User: The target is the bacterial protein Darcynin 2.

Target sequence: MNIIQIVLLEFYPSWLALPRERRRAYAQGLEEIIAKHPDVKVRFCDSEAFPGSNFTDFLICETENLKSYHFMWEEIRDSTPYTQGYFKIKDVIMGAENAFQSYEKENLNL

Starting nanobody sequence: EVQLVESGGGLVKPGGSLRLSCAASGFTFSGSAMAWFRQAPGKEREFVSKIYPTGYAVYADSVKGRFTISRDNAKNSLYLQMNSLRAEDTAVYYCARPQGLFSGEPEIWGQGTLVTVSS

The two are predicted to dock like this:
């Protein structure tokens, strides 16, 4: 069963104040952490230009292995851009994809 | 200005090997992730491999176990060792500097080097 996680992020003005090459290096480090967990698929979306958002960015994550998702986030929380306070997790929305359809097929034989 | 220059392409028989090189200049190579892409005739450019500054490497499924990406930060050079080559590997191979966190295609590309795998 595939689990979807929508992770709302806030990147602070201190992140934007970093030199562009510093931001590139930090971003590549975060990407490397994610790449080490290939069973977690991750898409990064910038929402700062869209009115009404109470967050600057969000991730769409999906996996059938929540242990990998958890370990990925343990590594991200240990990373320099997180520990220096350049961004934080504002909220997480989790759901099981097609869970009702799976229930109907497996338990109700429909 | 940023420059990426590939070399090492050529004609090789199936099952053979080639080593591609990319000479980089105009940026801090040791602090940048680097990538290889390829484009077969009539197809879109596709990802082959990426290497991070730490040496951690990722590969497309189609090349895992046959290709090895490496870097030499002292020489500002990126390499792709290609073993057990197949006809499907025929393409122009491009060295690339990725643009950032999950952003689209790299903006910095080399000129490409042609690899032909044919009997």
């Amino acid at each position: 069963m595939n689990i979807i996680q929508i992770v709302l992020l806030e990147f602070y003005p201190s992140w934007l104040a970093l030199p562009r090459e510093r931001r590139r290096a930090y971003a590549q480090g975060l990407e490397e952490i994610i790449a080490k967990h290939p069973d977690v698929k991750v898409r990064f979306c910038d929402s700062e230009a869209f009115p009404g958002s109470n967050f600057t960015d969000f991730l769409i994550c999906e996996t059938e292995n929540l242990k990998s998702y958890h370990f990925m986030w343990e590594e991200i929380r240990d990373s320099t851009p997180y520990t220096q306070g350049y961004f934080k997790i504002k909220d997480v929305i989790m759901g099981a994809e097609n869970a009702f359809q799976s229930y109907e097929k497996e338990n109700l034989n429909l | 200005e940023v420059q990426l220059v590939e070399s090492g392409g050529g004609l090789v028989k199936p099952g053979g090997s080639l080593r591609l090189s990319c000479a980089a200049s105009g940026f801090t190579f040791s602090g940048s992730a680097m990538a290889w892409f390829r484009q077969a005739p009539g197809k879109e450019r596709e990802f082959v491999s990426k290497i991070y500054p730490t040496g951690y490497a990722v590969y497309a499924d189609s090349v895992k176990g046959r290709f090895t990406i490496s870097r030499d930060n002292a020489k500002n050079s990126l390499y792709l060792q290609m073993n057990s080559l197949r006809a499907e590997d025929t393409a122009v191979y491009y060295c690339a500097r990725p643009q950032g966190l999950f952003s689209g295609e790299p903006e910095i590309w080399g000129q490409g080097t042609l690899v032909t795998v044919s009997s």

Expert: All structures and outcomes discussed here are computed predictions, untested by experiment.

User: Judge the nanobody mutant with Ser32→Asp, Tyr52→Thr and Pro98→Asp: does predicted binding drop?

Expert: Yes, it drops sharply. In the starting design, Tyr52 in CDR2 lies against the target's helical Glu31, Glu32 and Ala35, while binder Ser32 and Pro98 only graze the surface. The mutant cannot be placed reliably. Losing the ring and adding acids near an acidic patch may both hurt. The starting sequence remains the working design.

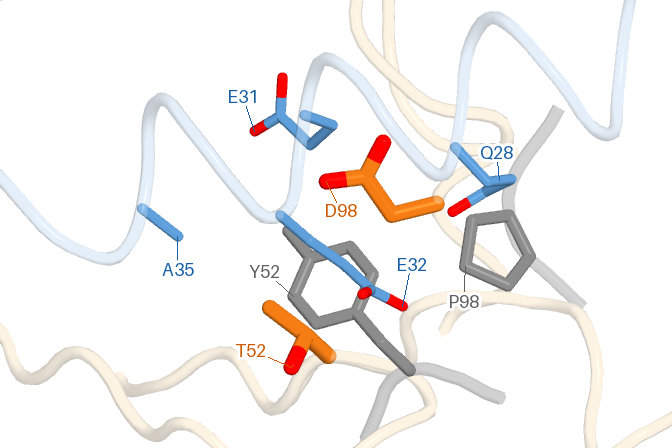
Tyr52→Thr and Pro98→Asp near target Gln28, Glu31, Glu32 and Ala35, with old side chains gray, new ones orange and target residues blue. These views use one predicted model apiece and draw its polar contacts as dashes; the text goes by what most predictions agree on, which may be fewer bonds.

User: Should Tyr52→Leu, Tyr56→Asp and Gly100→Leu be considered a gain-of-binding combination?

Expert: No, it loses much of its predicted binding. The binder's Tyr56, also in CDR2, normally covers target Glu32, Ala35 and Lys36. No dependable complex emerges, perhaps because both tyrosine rings are gone and an aspartate would face target Glu32.

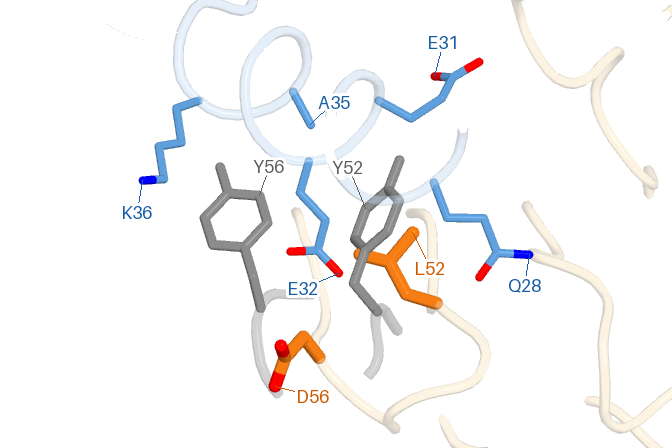
Tyr52→Leu and Tyr56→Asp beside target Glu31, Glu32, Ala35 and Lys36.

User: If Tyr52→Ala, Leu101→Pro and Phe102→Leu were made, would you call the result a stronger or weaker binder?

Expert: Much weaker, by prediction. The binder's CDR3 residues Leu101 and Phe102 both rest on Phe44 in a target strand, and Leu101 also meets target Leu30 and Glu31. The mutant's placement is uncertain, but proline could distort this loop while alanine strips away CDR2 packing.

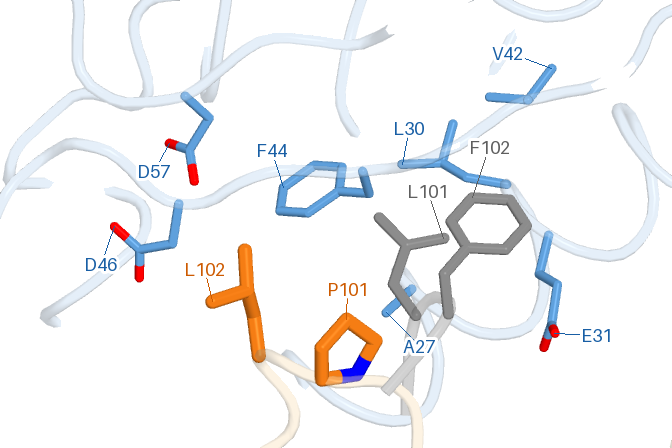
Leu101→Pro and Phe102→Leu, overlaid on the working design's pose, near target Leu30, Glu31 and Phe44.

User: Judge Lys50→Arg, Arg97→Lys and Phe102→Leu: does binding drop?

Expert: Yes, predicted binding falls steeply. The working design has salt bridges from Lys50 to target Glu31 and from Arg97 to target Glu21. Both charges survive, yet no clear binding mode does, so side-chain shape or the missing Phe102 ring may matter.

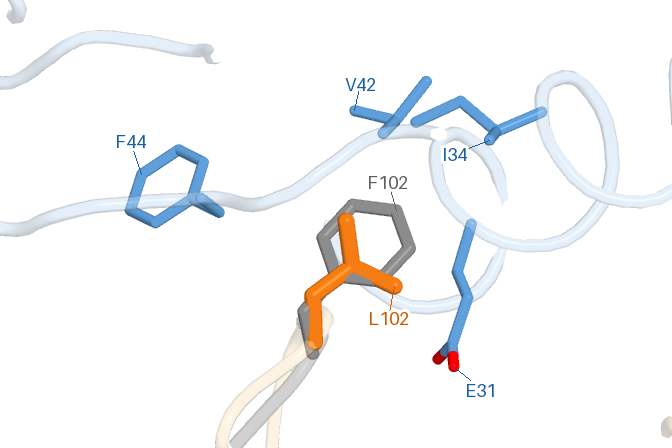
Phe102→Leu near target Glu31, Ile34, Val42 and Phe44.

User: Should Lys50→His, Tyr56→Trp and Val58→Met count as a gain of binding?

Expert: No, the predicted loss is large. Histidine is shorter than lysine and mostly uncharged, a poor substitute in the bridge to target Glu31. The other replacements add bulk near target Ala35, which binder Val58 only brushes. Without a trustworthy structure, either explanation is tentative.

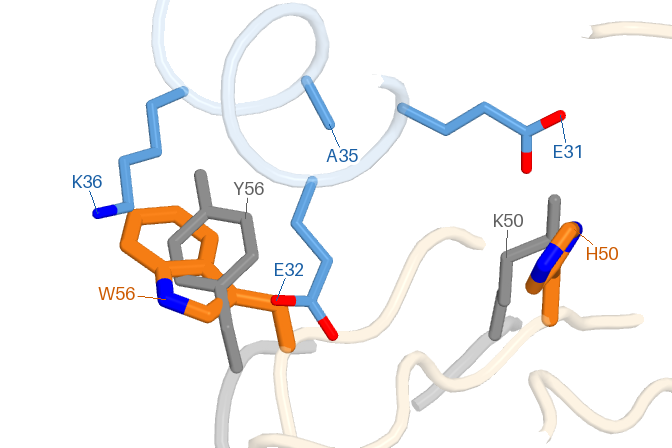
Tyr56→Trp and Lys50→His beside target Glu31, Glu32, Ala35 and Lys36.

User: With Gln99→Glu, Leu101→Trp and Phe102→Gly, is the binder stronger or weaker?

Expert: Neither; predicted binding is comparable to before. Glu99 turns a glancing contact with target Arg24 into a salt bridge. Trp101 keeps target Leu30 and Phe44 and trades Glu31 for Ala27 and Ile34, while binder Gly102 gives up the packing against Phe44. Gains and losses plausibly cancel, and none of the replacements is carried forward.

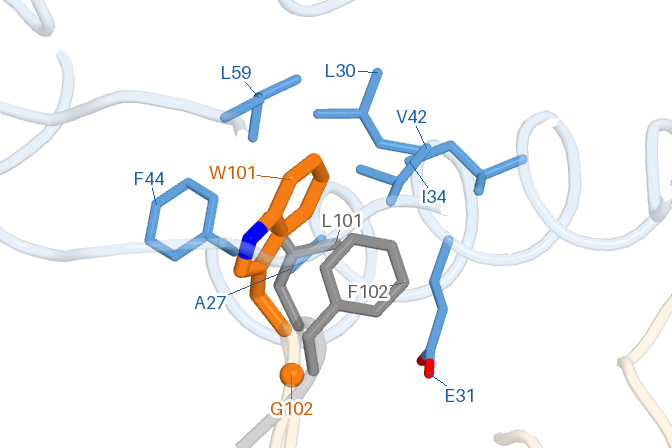
Leu101→Trp and Phe102→Gly among target Ala27, Leu30, Ile34 and Phe44.

User: Judge Tyr56→Arg, Leu101→Phe and Phe102→Leu: does binding drop?

Expert: Yes, it drops heavily in the prediction. Arginine would put a positive charge where the tyrosine meets target Lys36, and swapping the CDR3 side chains may spoil their fit around target Phe44. The mutant's own contacts are unresolved.

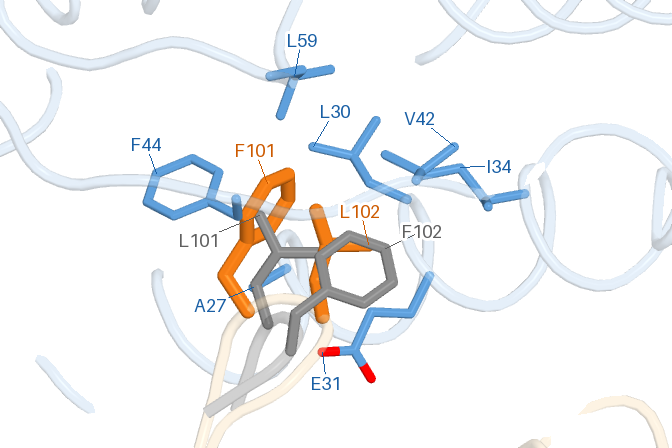
Leu101→Phe and Phe102→Leu near target Leu30, Ile34 and Phe44.

User: Should Tyr56→Trp, Arg97→Glu and Leu101→Trp be considered a gain?

Expert: No, the mutant loses predicted binding and has no settled orientation. Reversing the binder's charge at 97 could ease repulsion from target Arg24, but forfeits the bridge to Glu21. Trp101 is tolerated in an earlier combination, which casts some suspicion on the other two replacements.

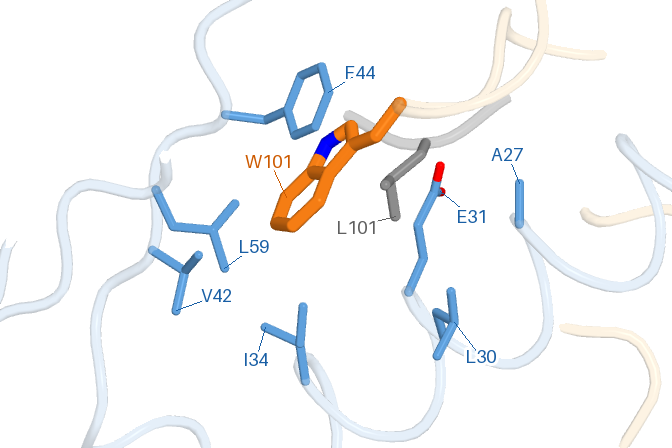
Leu101→Trp near target Ala27, Leu30, Ile34 and Phe44.

User: Would Tyr56→Ile, Arg97→Leu and Gly100→Ala make a stronger or weaker binder?

Expert: Weaker, as modelled. Isoleucine lacks the flat face that tyrosine lays on the target helix, and leucine cannot pair with target Glu21. These are plausible costs, though the new arrangement is too uncertain to confirm them.

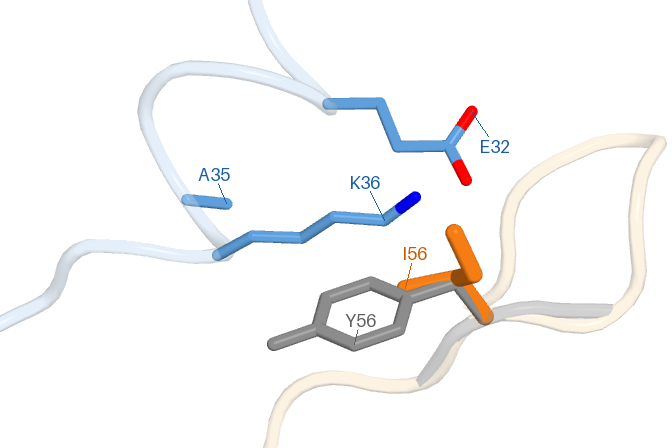
Tyr56→Ile, overlaid on the working design's pose, beside target Glu32, Ala35 and Lys36.

User: Judge Tyr52→Thr, Tyr56→Glu and Gln99→Glu: does binding drop?

Expert: Yes, computed binding drops a long way, leaving no reliable complex. Even if Glu99 could reach target Arg24 again, that apparently cannot offset removing both CDR2 rings and bringing an acid toward target Glu32.

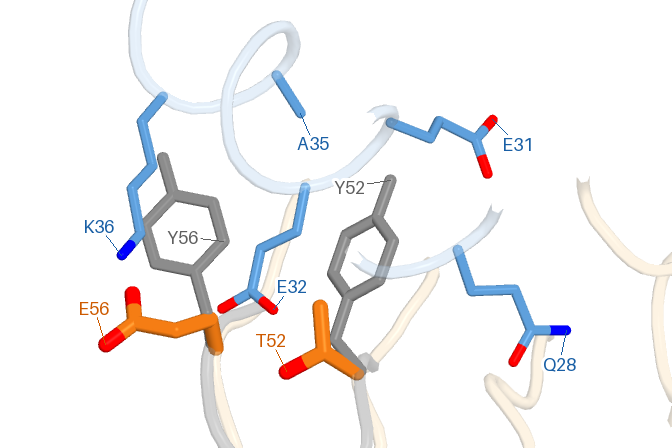
Tyr56→Glu and Tyr52→Thr, overlaid on the working design's pose, near target Glu31, Glu32 and Lys36.

User: Is Ala33→Gly, Gln99→Phe and Leu101→Phe a gain-of-binding combination?

Expert: No, it is predicted to lose binding. Ala33 in CDR1 sits against target Gln28 and hydrogen-bonds to it through the backbone. Glycine may loosen that spot, and the new rings may fit CDR3 poorly, but the modelling gives no firm geometry.

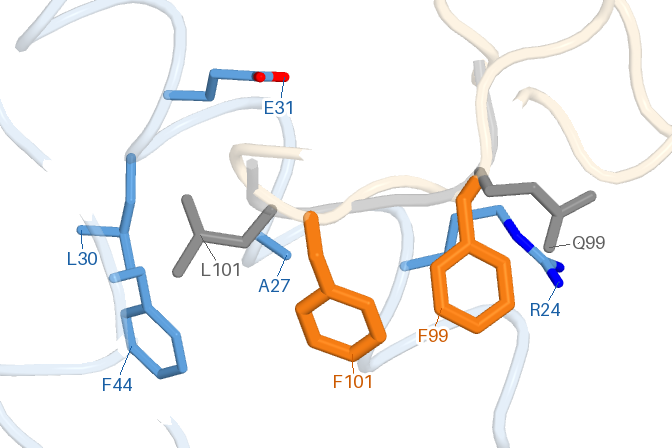
Leu101→Phe and Gln99→Phe near target Arg24, Ala27, Leu30 and Phe44.

User: If Tyr56→Asp, Arg97→Asp and Gly100→Asn were made, would binding be stronger or weaker?

Expert: Far weaker in the prediction, with no convincing placement. One aspartate replaces a ring lying on target Glu32, and the other replaces the partner of target Glu21. Both could turn a favorable contact into repulsion.

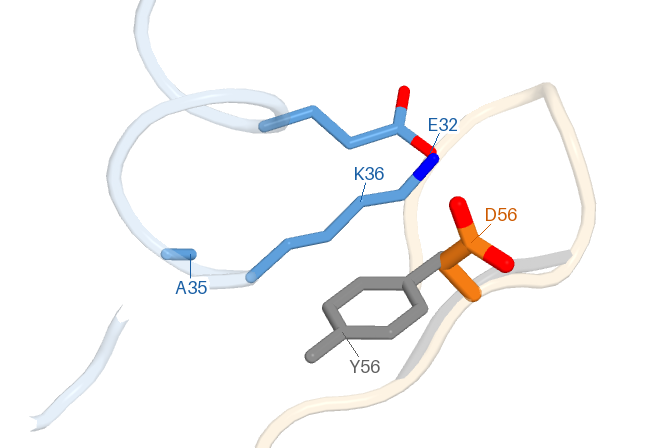
Tyr56→Asp, overlaid on the working design's pose, beside target Glu32, Ala35 and Lys36.

User: Judge Lys50→Val, Thr54→Ile and Phe102→Leu: does binding drop?

Expert: Yes, a large drop is expected, and the complex is poorly defined. Valine cannot keep the salt bridge to target Glu31, nor isoleucine the threonine's hydrogen bond to target Glu32. Phe102→Leu again accompanies a loss, but is never tested alone.

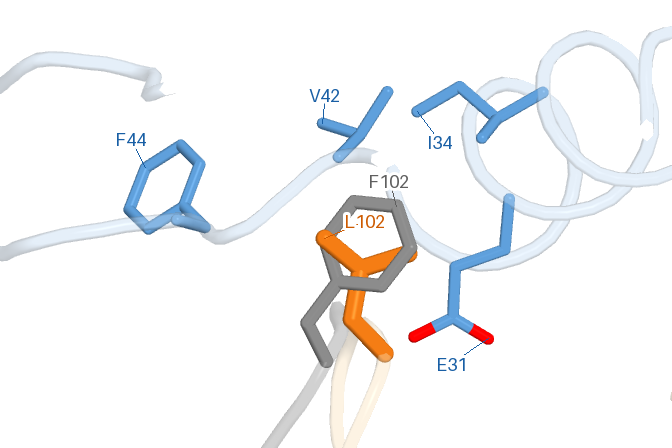
Phe102→Leu beside target Glu31, Ile34, Val42 and Phe44.

User: Should Ala33→Ile, Gly100→Val and Leu101→Met be considered a gain?

Expert: Yes, the predicted gain is large. Ile33 keeps the backbone hydrogen bond and packing with target Gln28. Where Gly100 only skims target Glu31, Val100 settles against target Ala27 and Gln28. Met101 packs against target Glu31, Val42 and Phe44, leaving Leu30 but adding a backbone hydrogen bond to Glu31.

Hydrogen bonds also appear from the binder's Gly31 backbone to target Gln28 and from its Tyr52 to target Glu31, and its Phe102 reaches target Leu59. Modest hydrophobic bulk seems to seat the loops more snugly, although no single replacement can take the credit. All three enter the working design.

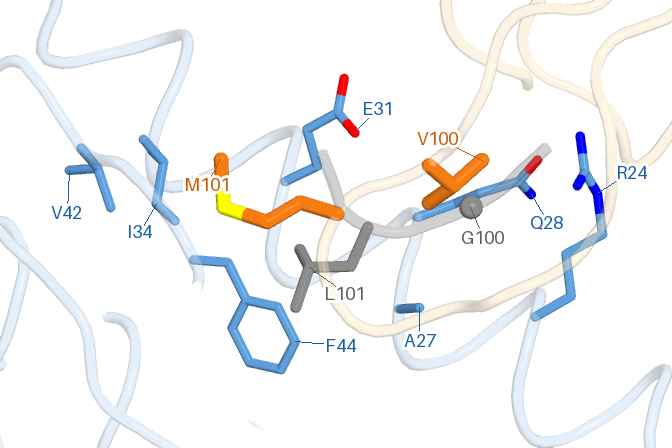
Leu101→Met and Gly100→Val among target Ala27, Gln28, Glu31, Val42 and Phe44.

User: With Tyr52→Lys, Met101→Phe and Ser103→Val added to that design, is the binder stronger or weaker?

Expert: Much weaker, as computed, and its position becomes uncertain. Lysine might seem suited to the target's glutamates, but it sacrifices the ring lying across them. Rigid phenylalanine may also fail to follow methionine's path beside target Val42 and Phe44. Binder Ser103 has little contact to lose.

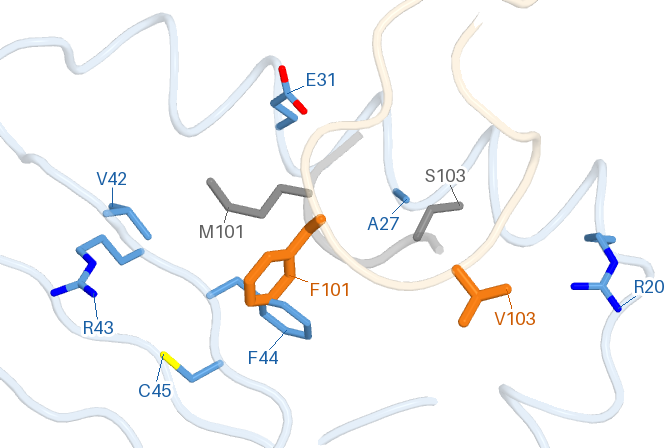
Met101→Phe and Ser103→Val, overlaid on the working design's pose, near target Ala27, Glu31, Val42 and Phe44.

User: Judge Thr28→Tyr, Tyr56→Arg and Pro98→Tyr: does binding drop?

Expert: Yes, predicted binding falls sharply. Binder Thr28 hardly meets target Glu21, and Pro98 has no consistent contact, though it may shape CDR3. Lost Tyr56 packing on the target helix is a likely cost, but no dependable structure separates these effects.

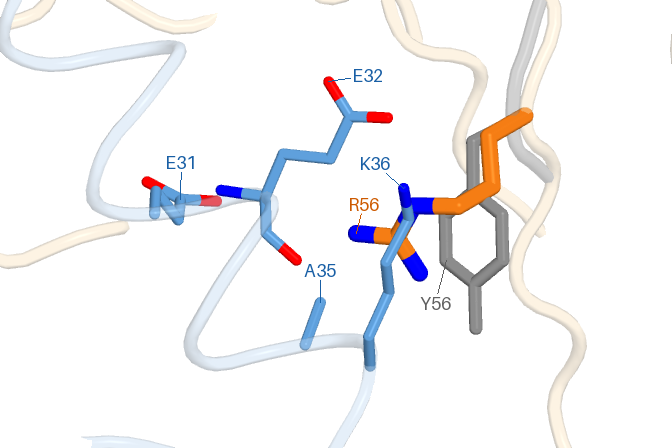
Tyr56→Arg, overlaid on the working design's pose, near target Glu32, Ala35 and Lys36.

User: Should Ser32→Thr, Ile33→Trp and Tyr52→Arg count as a gain?

Expert: No, the modelled loss is severe, with no clear docking. Tryptophan may be too large for isoleucine's place against target Gln28. Arginine at binder position 52, like lysine before it, hints that positive charge cannot stand in for the ring.

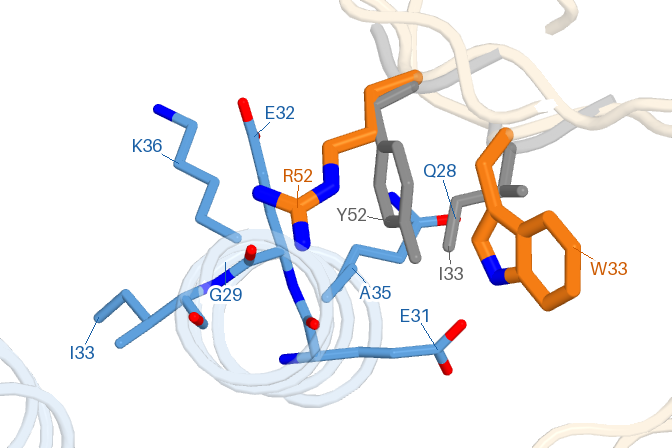
Tyr52→Arg and Ile33→Trp, overlaid on the working design's pose, near target Gln28, Glu31 and Glu32.

User: Would Pro98→Gln, Ser103→Thr and Glu105→Asp give a stronger or weaker binder?

Expert: Far weaker, by prediction. In the working design, Glu105 lies against target Arg24 and forms a salt bridge with it. The shorter aspartate may not reach, and losing proline may relax CDR3, though the mutant's contacts cannot be read with confidence.

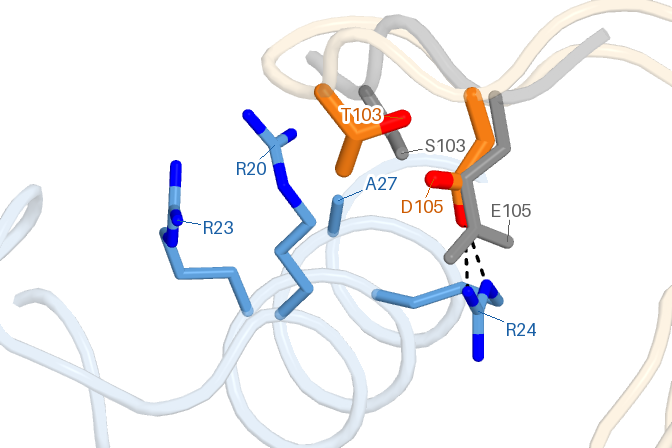
Glu105→Asp and Ser103→Thr near target Arg20, Arg23, Arg24 and Ala27.

User: Judge Ser32→Phe, Tyr52→Phe and Tyr56→Phe: does binding drop?

Expert: No, predicted binding climbs. Phe32 in CDR1 rests against target Arg24, which serine only grazes. Phe52 and Phe56 preserve the tyrosines' packing along the helix, although the hydrogen bond from position 52 to target Glu31 goes. The binder's Gly31 gains a backbone hydrogen bond to target Arg24. Its Met101 leaves target Val42 and Phe44 for Leu30, and its Phe102 loses a contact with target Phe11.

The CDR2 rings therefore seem to matter more than their hydroxyls. The new CDR1 contacts may supply the gain, but that is not isolated. All three replacements join the working design.

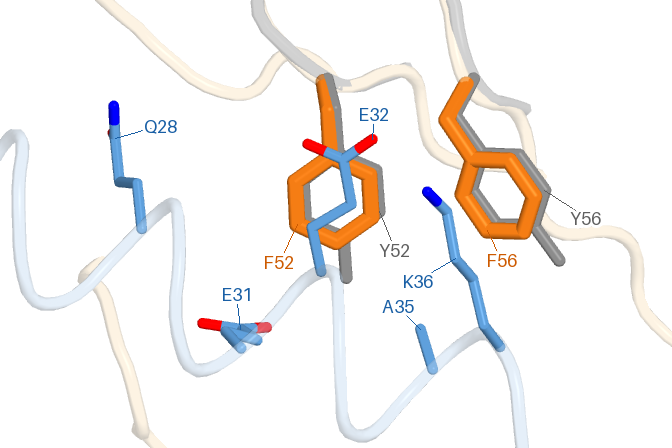
Tyr52→Phe and Tyr56→Phe beside target Glu31, Glu32, Ala35 and Lys36.

User: Which design is best overall?

Expert: This working design, which is predicted to bind far better than the start. It carries Ser32→Phe, Ala33→Ile, Tyr52→Phe, Tyr56→Phe, Gly100→Val and Leu101→Met.

Final sequence: EVQLVESGGGLVKPGGSLRLSCAASGFTFSGFIMAWFRQAPGKEREFVSKIFPTGFAVYADSVKGRFTISRDNAKNSLYLQMNSLRAEDTAVYYCARPQVMFSGEPEIWGQGTLVTVSS

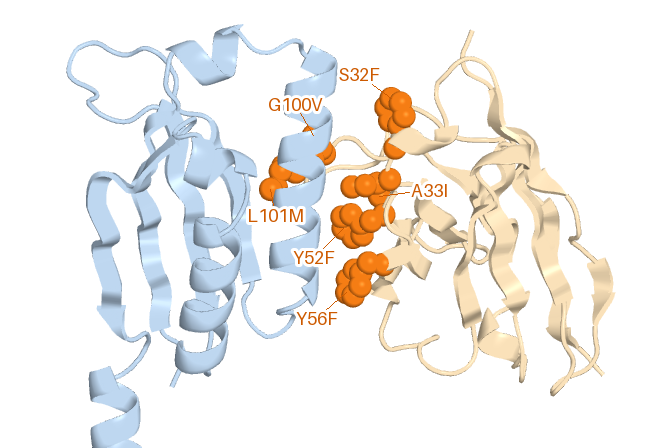
The final complex, with the target pale blue, the binder pale orange and side chains that differ from the start as orange spheres.

User: What does this target want from a binder?

Expert: The predictions favor covering the target's helical face from Arg24 to Lys36 with fitted hydrophobic side chains and a few polar partners. In CDR1, that means a ring at 32 against target Arg24 and a medium aliphatic residue at 33 against target Gln28, with backbone hydrogen bonds from binder Gly31 and Ile33. In CDR2, it means phenylalanine or tyrosine at 52 and 56, with Lys50 and Thr54 answering target Glu31 and Glu32. In CDR3, compact Val100 suits target Ala27 and Gln28, and flexible Met101 suits target Leu30, Glu31 and Ile34.

The predictions disfavor mutants that put charged or aliphatic residues at binder positions 52 or 56, or disturb the salt bridges made along the way by Lys50, Arg97 or Glu105, even with the charge preserved. Those containing Phe101 or Leu102 also fare poorly. Because the replacements always come in groups, each of these preferences remains an inference.